# Mutations of a minibinder against a 5-formyltetrahydrofolate cyclo-ligase

A methionine, set between a group of aliphatic side chains and a short polar stretch, marks the site examined here on a 5-formyltetrahydrofolate cyclo-ligase from Eubacteriales. The binder is a 63-residue miniprotein that meets this surface with its first and third helices. All structures and outcomes come from a prediction model, not from experiment, and real binding may differ.

Target sequence: MMEQTKAELRKQYKQKRRALTPEQVTAASAQIRKRFMNSDGYKDCNHLLIYVSQDNEVDTIEIIEQALTDDKIVAVPKVYGDHMHFHRIHGMSDLKVGAYGILEPVGCDMLHPTEGILIVPGIVFDKNGHRIGYGGGYYDRYMKLHPELTAVAFAYDYQVLPEISCESFDERPDQLLTPSEIYSFMEKNIG

Starting binder: ERRRREENARELAAAAFEQAGSAKDRERIRRLIEEHRRGRITVDEAFRALWRIYRRLLREARR

Folding the sequences together gives this model.
């Protein structure tokens, strides 16, 4: 059953995501948000490093806004060639709209956290914590450079396979949250 | 920094307005800009509402 290449799986599962209705995205994202925001790890953390959702990604906007209201230090990613850095924001209006509706932070306030939670996106995950991302390796490199962060992936239930057939292994998150499940892969987790 | 946040919101409003295919959506965008100008909502509240509209418009266009 796991006969497809990473590229083929990426294409197939992007298509499945594109087919989600707004109602499906909203409902599933709300379940993931509830699990995340109720966790002891979220309540105790000072730093939240989180992507700004676009397309039919698991929605992060309400999480960002609540985290700012909870006085967390919230940072969002920006890509600089082969590198990704997280920049602190104080509100959604710190973001500039770019081509294709991508929001990115404006400013030079790069975050250098000593603890916190990193929210990891992906296209496909398995029950052992392996994931297929967007192909740029940005999160794999960031996780490797920042072991002090607890890496928590968000995914829809359909994005989780029993096993991914891979020639190599990417960095695994510490946990994966879906609407229906919490998967823990490492001792480090948010509870 | 306040000027930048205002500019970011105006740029988002312009992008959403250009993407809007109906007078109804354009009027909703204009109302959000006016409510912010009158102090009834913050720049962050306006930005979020504009972003919600713009995301929907982009999603519809991709279909």

Each mutant is built from and compared with the parent sequence, meaning the best design up to that point. All mutations are in the binder.

## R52Y

Per the model, R52Y probably leaves recognition of the target intact. On helix 3, Arg52 forms a salt bridge with target Glu62, whereas the tyrosine hydrogen-bonds to target Asp59 and rests against Ile61. Binder Arg55 also picks up contacts with target Ser53 and Gln54. These gains may offset the lost charge pair, and the parent sequence is unchanged.

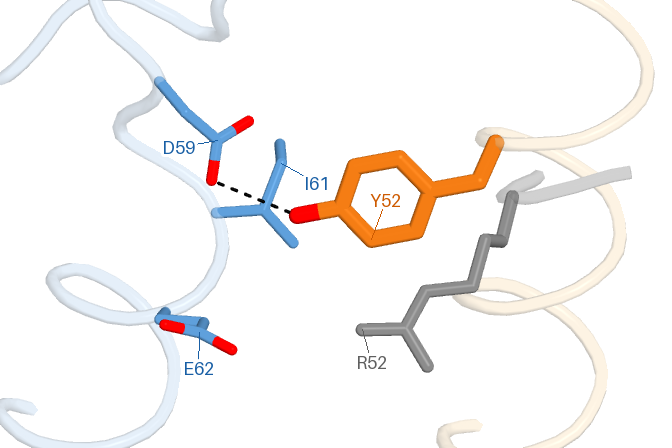
R52Y near target Asp59, Ile61 and Glu62, with the old side chain in gray, the new one in orange and target residues in blue. Throughout, dashed lines are the polar contacts of just the one model drawn; the text counts only contacts that most of the models share.

## L12A

Note on L12A: predicted binding drops sharply. Leu12, on helix 1, lies against target Val97, and with alanine the model finds no reliable placement for the binder. A methyl group is probably too short to cover the valine, so leucine stays.

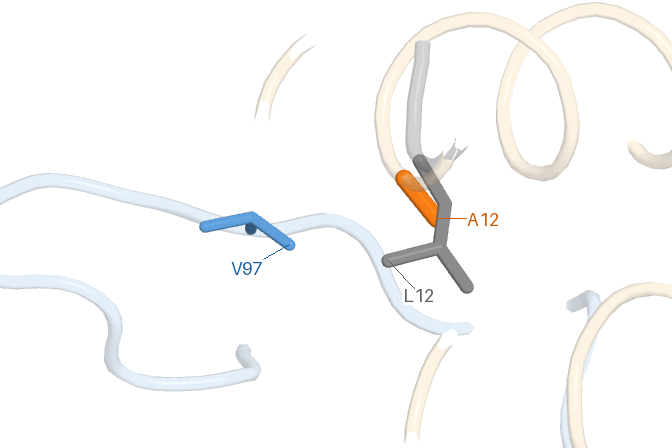
L12A beside target Val97.

## Y54M

Y54M is evaluated for its effect on binding, and the computed call is strongly unfavorable. Tyr54 reaches target Val97 from helix 3, while methionine makes no consistent contact with the target. A flexible chain seems a poor substitute for a broad, rigid ring here, and the mutant is discarded.

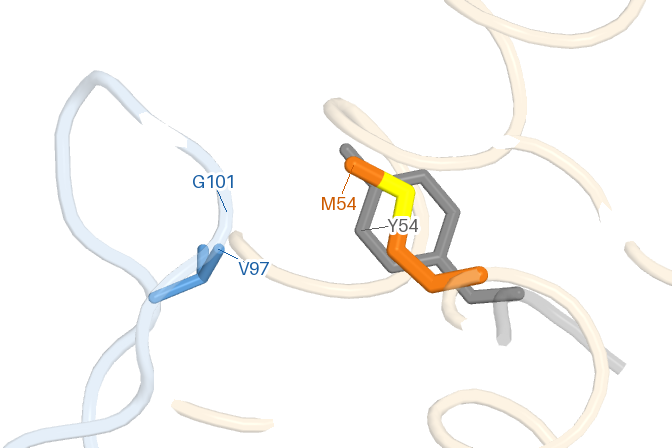
Y54M with target Val97 and Gly101.

## V43I, W51Y and R55Q

Per the model, V43I, W51Y and R55Q together probably enhance recognition of the target. All lie on helix 3. Ile43 touches target Ser93, as the valine does. Trp51 covers target Ile61, Gly101 and Leu103, while Tyr51 keeps Ile61 and Leu103, adds Val52 and hydrogen-bonds to the Ser53 backbone. Gln55 gives up the arginine's salt bridge with target Asp59, instead lying against target Gln54 and bonding to the backbone of Asp55.

Binder Arg52 now pairs with target Asp59 and touches Ile61, although binder Arg62 comes close to the like charge of target Arg18. The new backbone hydrogen bonds may explain the gain, but no single mutation can be credited. This mutant becomes the parent sequence.

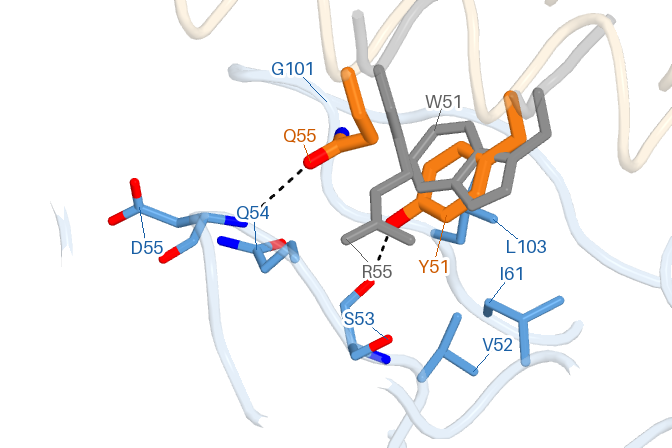
W51Y and R55Q among target Val52, Ser53, Gln54, Asp55, Ile61, Gly101 and Leu103.

## E11D, I43Y and Y54T

Note on E11D, I43Y and Y54T: expected binding falls steeply. In the parent sequence, Glu11 pairs with target Lys96, Ile43 touches target Ser93, and Tyr54 covers target Val97 and Gly101. The mutant has no dependable docked structure and is dropped. Loss of the ring at position 54 is a plausible cause given Y54M, though the shorter acid and the bulkier residue 43 may contribute.

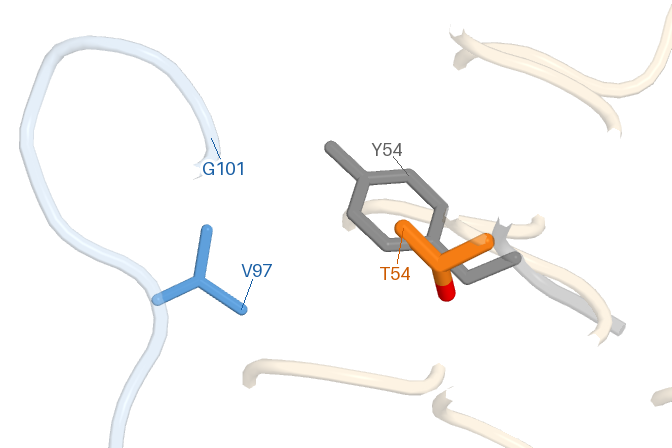
Y54T with target Val97 and Gly101.

## Y51H, Q55L and L58D

The modelled verdict on Y51H, Q55L and L58D is strongly unfavorable. His51 retains target Ile61 and Leu103 but loses Val52 and the Ser53 hydrogen bond. Leu55 still meets target Gln54, but its side chain cannot bond to the Asp55 backbone. Leu58 only grazes target Tyr100 and Gly101, and Asp58 holds no lasting contact.

Binder Tyr54 gains a hydrogen bond to the target Gly101 backbone, but binder Ile43 and Asp44 lose contacts along target Gly91 to Ser93. This suggests that the whole helix sits less well, and none of the mutations is kept.

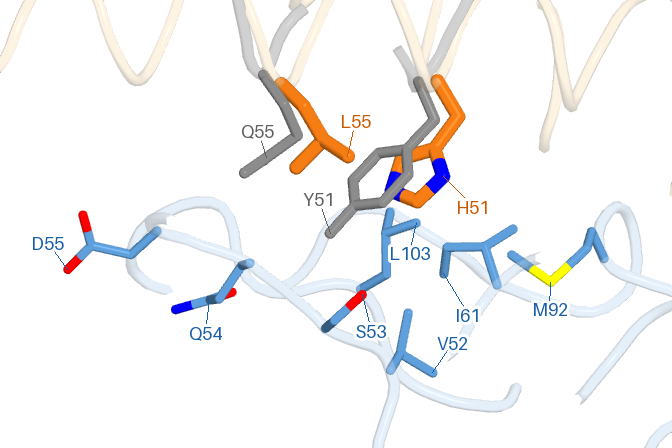
Y51H and Q55L near target Val52, Ser53, Gln54, Asp55, Ile61, Met92 and Leu103.

## I53V

Per the model, I53V probably leaves recognition of the target as it is. Neither side chain at this helix 3 position engages the target consistently, so removing a methyl group appears to cost little. The parent sequence keeps isoleucine.

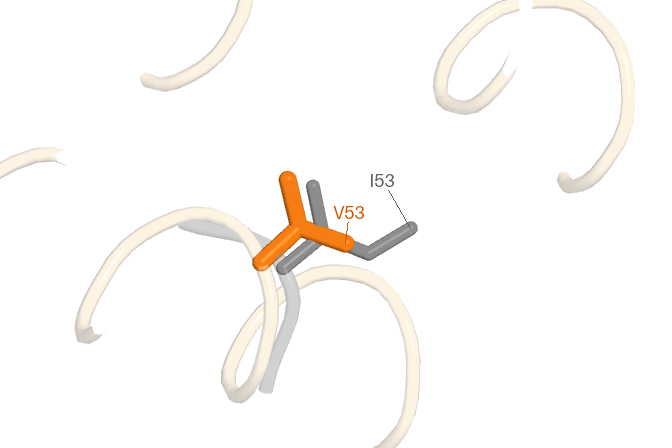
I53V, with no target residue close enough to be drawn.

## N8Q

Note on N8Q: computed binding goes down a long way. Asn8, on helix 1, hydrogen-bonds to the backbone of target Ser93 and Leu95 and sits against Leu95 and Lys96. Glutamine offers the same amide but touches only target Val106. Binder Arg4 loses its own contact with Val106, and the salt bridge from binder Glu11 to target Lys96 disappears. The extra methylene probably carries the amide past its backbone partners, so Asn8 stays.

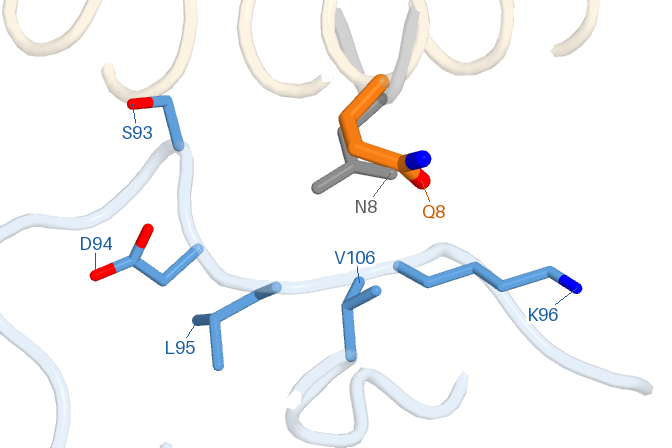
N8Q with target Ser93, Asp94, Leu95, Lys96 and Val106.

## Q55H

Q55H is assessed for its effect on binding, and the prediction is unfavorable. Histidine leaves the glutamine's partners, target Gln54 and Asp55, to lie on Gly101 and bond to its backbone. Binder Tyr51 also loses target Val52. New contacts from binder Arg4 to target Gly107 and from binder Arg48 to target Glu62 apparently do not compensate, and Gln55 is retained.

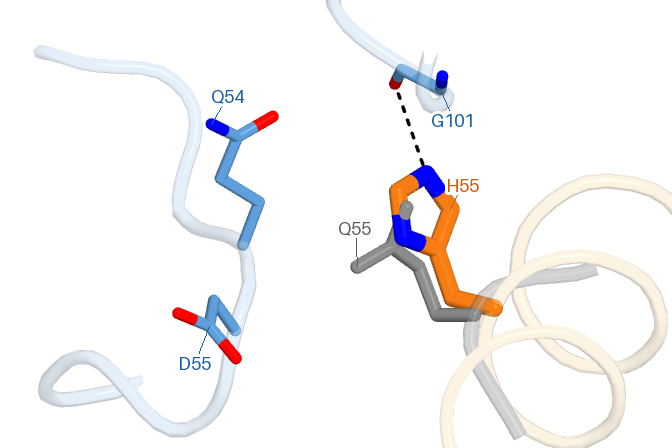
Q55H with target Gln54, Asp55 and Gly101.

## Y51D, R59F and R62K

Per the model, Y51D, R59F and R62K together probably impair recognition of the target severely. In the parent sequence, Tyr51 fills the patch formed by target Val52, Ile61 and Leu103, Arg59 brushes target Pro22 and Asn56, and Arg62 pairs with target Asp55. The mutant cannot be placed with confidence and is set aside. A short, charged aspartate on that nonpolar patch is the likeliest cause, though it is not tested alone.

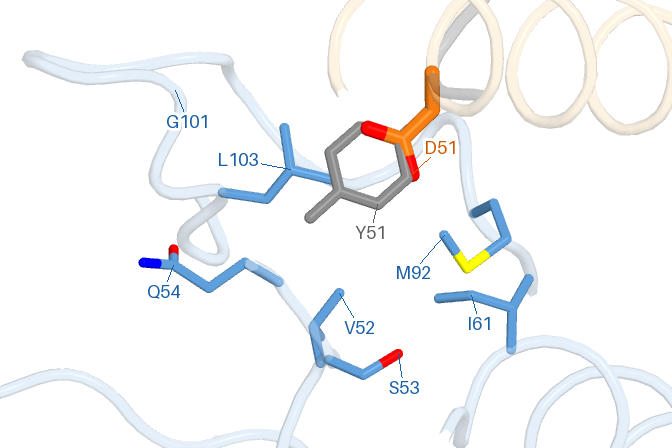
Y51D, laid onto the parent sequence's pose, with target Val52, Ser53, Gln54, Ile61, Met92, Gly101 and Leu103.

## I33V

Note on I33V: predicted binding stays put. Position 33 lies on helix 2, where neither isoleucine nor valine has a stable contact with the target. The conservative change seems tolerated but is not carried forward.

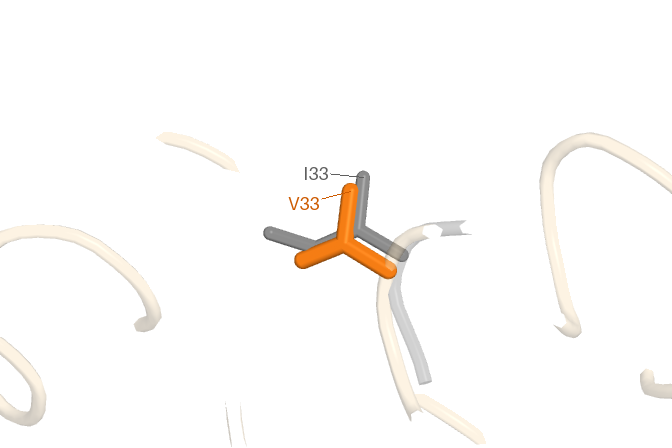
I33V, with no target residue near enough to appear.

## R48V

R48V is evaluated for its effect on binding, and the computed call is favorable. Arg48, on helix 3, lies against target Ile61 and Glu65 and forms a salt bridge with the latter. Valine loses the charge pair, keeps both packing contacts and adds target Met92. A compact nonpolar group between Ile61 and Met92 appears to be worth more than the salt bridge. This mutant becomes the parent sequence.

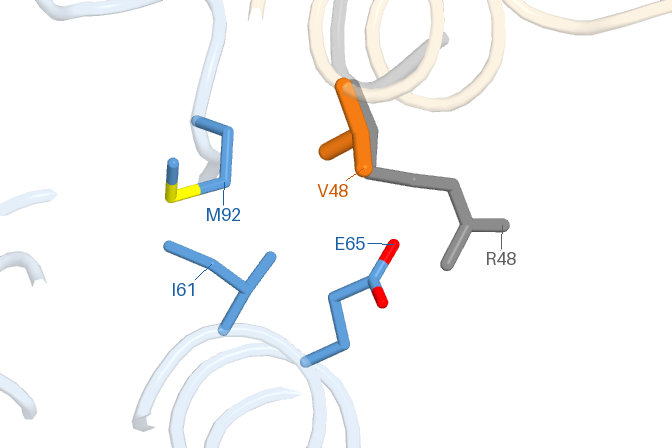
R48V with target Ile61, Glu65 and Met92.

## A15R

Per the model, A15R probably makes little difference to recognition of the target. Ala15, on helix 1, only skims target Val97, while arginine lies against it and hydrogen-bonds to the Gly98 backbone. The added contacts do not explain the flat result, and Ala15 remains.

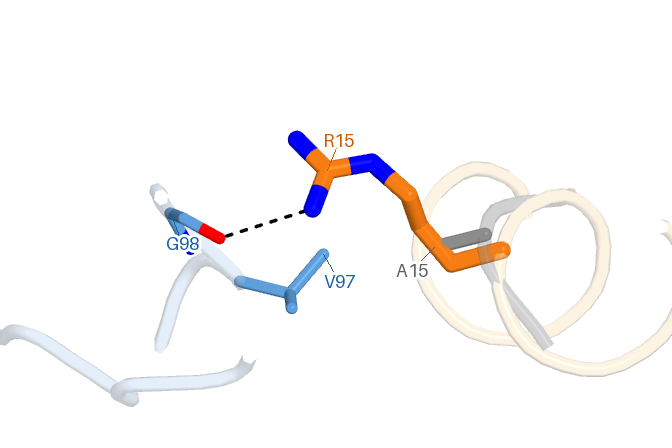
A15R with target Val97 and Gly98.

## E11N, R59W and R62K

Note on E11N, R59W and R62K: expected binding is about level. Asn11 forfeits the salt bridge with target Lys96 and has only a glancing contact with Val97. Trp59 exchanges the arginine's hydrogen bond to target Asn56 for one to the Arg18 backbone, and rests on Pro22. Lys62, like the arginine, pairs with target Asp55 while lying near the positive Arg18. These positions may be permissive, or gains and losses may cancel. The parent sequence is unchanged.

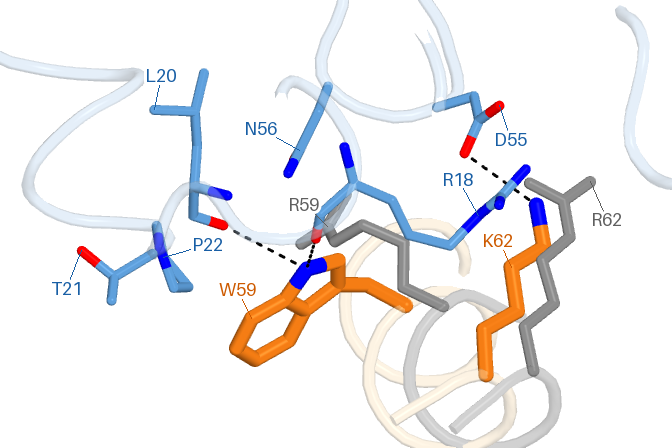
R59W and R62K with target Arg18, Leu20, Thr21, Pro22, Asp55 and Asn56.

## I43L, V48W and R59S

The modelled call on I43L, V48W and R59S is strongly unfavorable. Leu43 preserves the contact with target Ser93. Trp48 touches target Ile61 and Glu65 but, unlike valine, misses Met92, and Ser59 is left with a faint contact to target Asn56 in place of a hydrogen bond. The indole may be too large to settle beside Met92, although the other mutations could share the blame. The mutant is discarded.

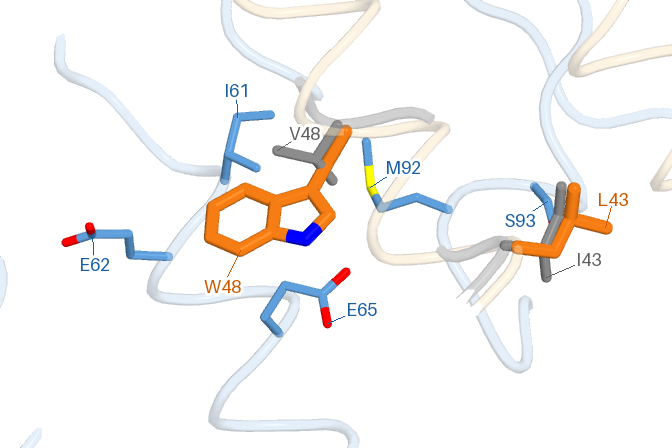
V48W and I43L with target Ile61, Glu62, Glu65, Met92 and Ser93.

## R5Q, Y51S and Y54H

Per the model, R5Q, Y51S and Y54H together probably weaken recognition of the target. On helix 1, Gln5 stays against target Ser93 but reduces the salt bridge with Asp94 to a hydrogen bond. Ser51 keeps only a marginal contact with target Leu103, and His54 scarcely reaches target Val97 and Gly101. Shrinking both tyrosines likely leaves nonpolar surface uncovered, and the mutations are not adopted.

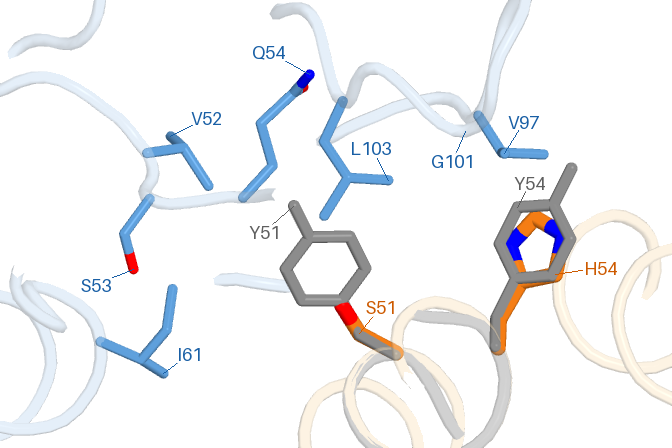
Y51S and Y54H with target Val52, Ser53, Gln54, Ile61, Val97, Gly101 and Leu103.

## V48I

Note on V48I: computed binding holds steady. Isoleucine meets target Ile61, Glu65 and Met92 just as valine does, suggesting room for an extra methyl group but no reward for it. Binder Glu1 also comes near the like charge of target Asp94. The parent sequence keeps Val48.

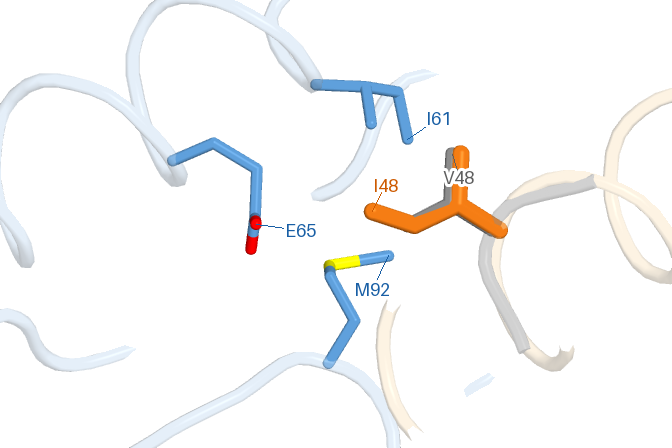
V48I with target Ile61, Glu65 and Met92.

## L12R, Y51R and Q55L

L12R, Y51R and Q55L are evaluated together, and the predicted effect on binding is strongly unfavorable. In the parent sequence, Leu12 covers target Val97, Tyr51 covers target Val52, Ile61 and Leu103, and Gln55 bonds to the backbone of target Asp55 and Gly101. No trustworthy complex emerges for the mutant, which is dropped. Placing charges on nonpolar surface while removing the amide could account for this, but the effects cannot be separated.

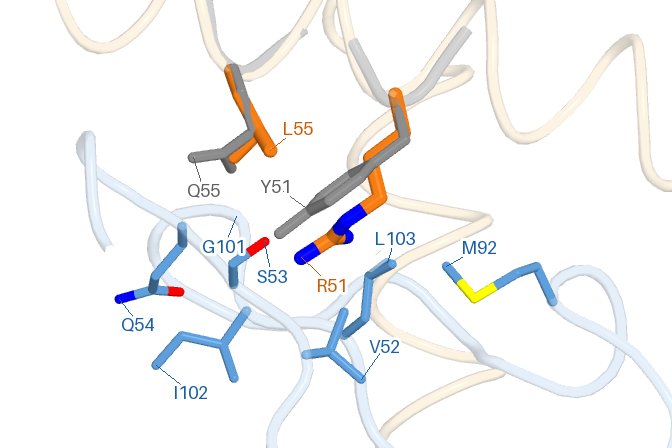
Y51R and Q55L, laid onto the parent sequence's pose, with target Val52, Ser53, Gln54, Met92, Gly101, Ile102 and Leu103.

## The resulting design

The best design carries V43I, R48V, W51Y and R55Q. It is predicted to bind far better than the starting binder, and its interface is modelled with confidence.

Final binder: ERRRREENARELAAAAFEQAGSAKDRERIRRLIEEHRRGRITIDEAFVALYRIYQRLLREARR

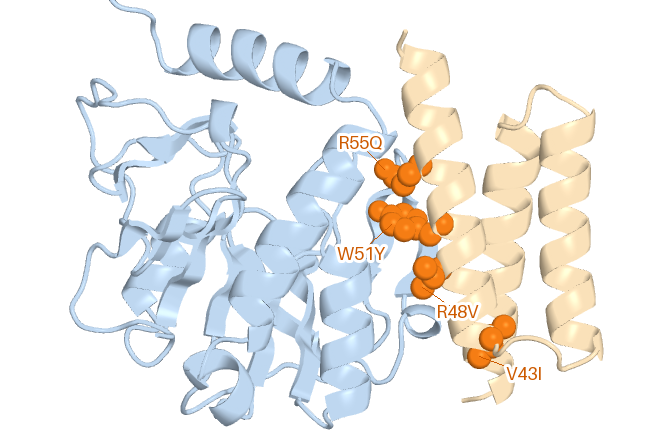
The whole final complex, with the target in pale blue, the binder in pale orange and the side chains that differ from the start as orange spheres.

## What the target asks of a binder

The predictions favor close nonpolar coverage of the target. Binder Leu12 and Tyr54 cover target Val97, and replacing either alone, with alanine and methionine respectively, is very costly. Position 48 prefers a compact branched residue, valine or isoleucine, against target Ile61 and Met92. Position 51 appears to need a large aromatic ring over target Ile61 and Leu103, though it is only ever changed alongside other positions. Binder Phe47, never mutated, also covers target Met92, Leu95 and Leu103.

The model also favors polar groups that fit the target's backbone: binder Asn8 at target Ser93 and Leu95, and binder Gln55 at target Asp55 and Gly101. The Tyr51 hydroxyl and the untested Asp44 make similar bonds. Individual salt bridges seem more negotiable, since those from binder positions 11, 48 and 52 are each given up in a mutant with no predicted loss.

The predictions argue against lengthening Asn8, putting histidine at 55, or shrinking the side chains at 12 and 54. Less certainly, they also disfavor tryptophan at 48 and small or charged residues at 51.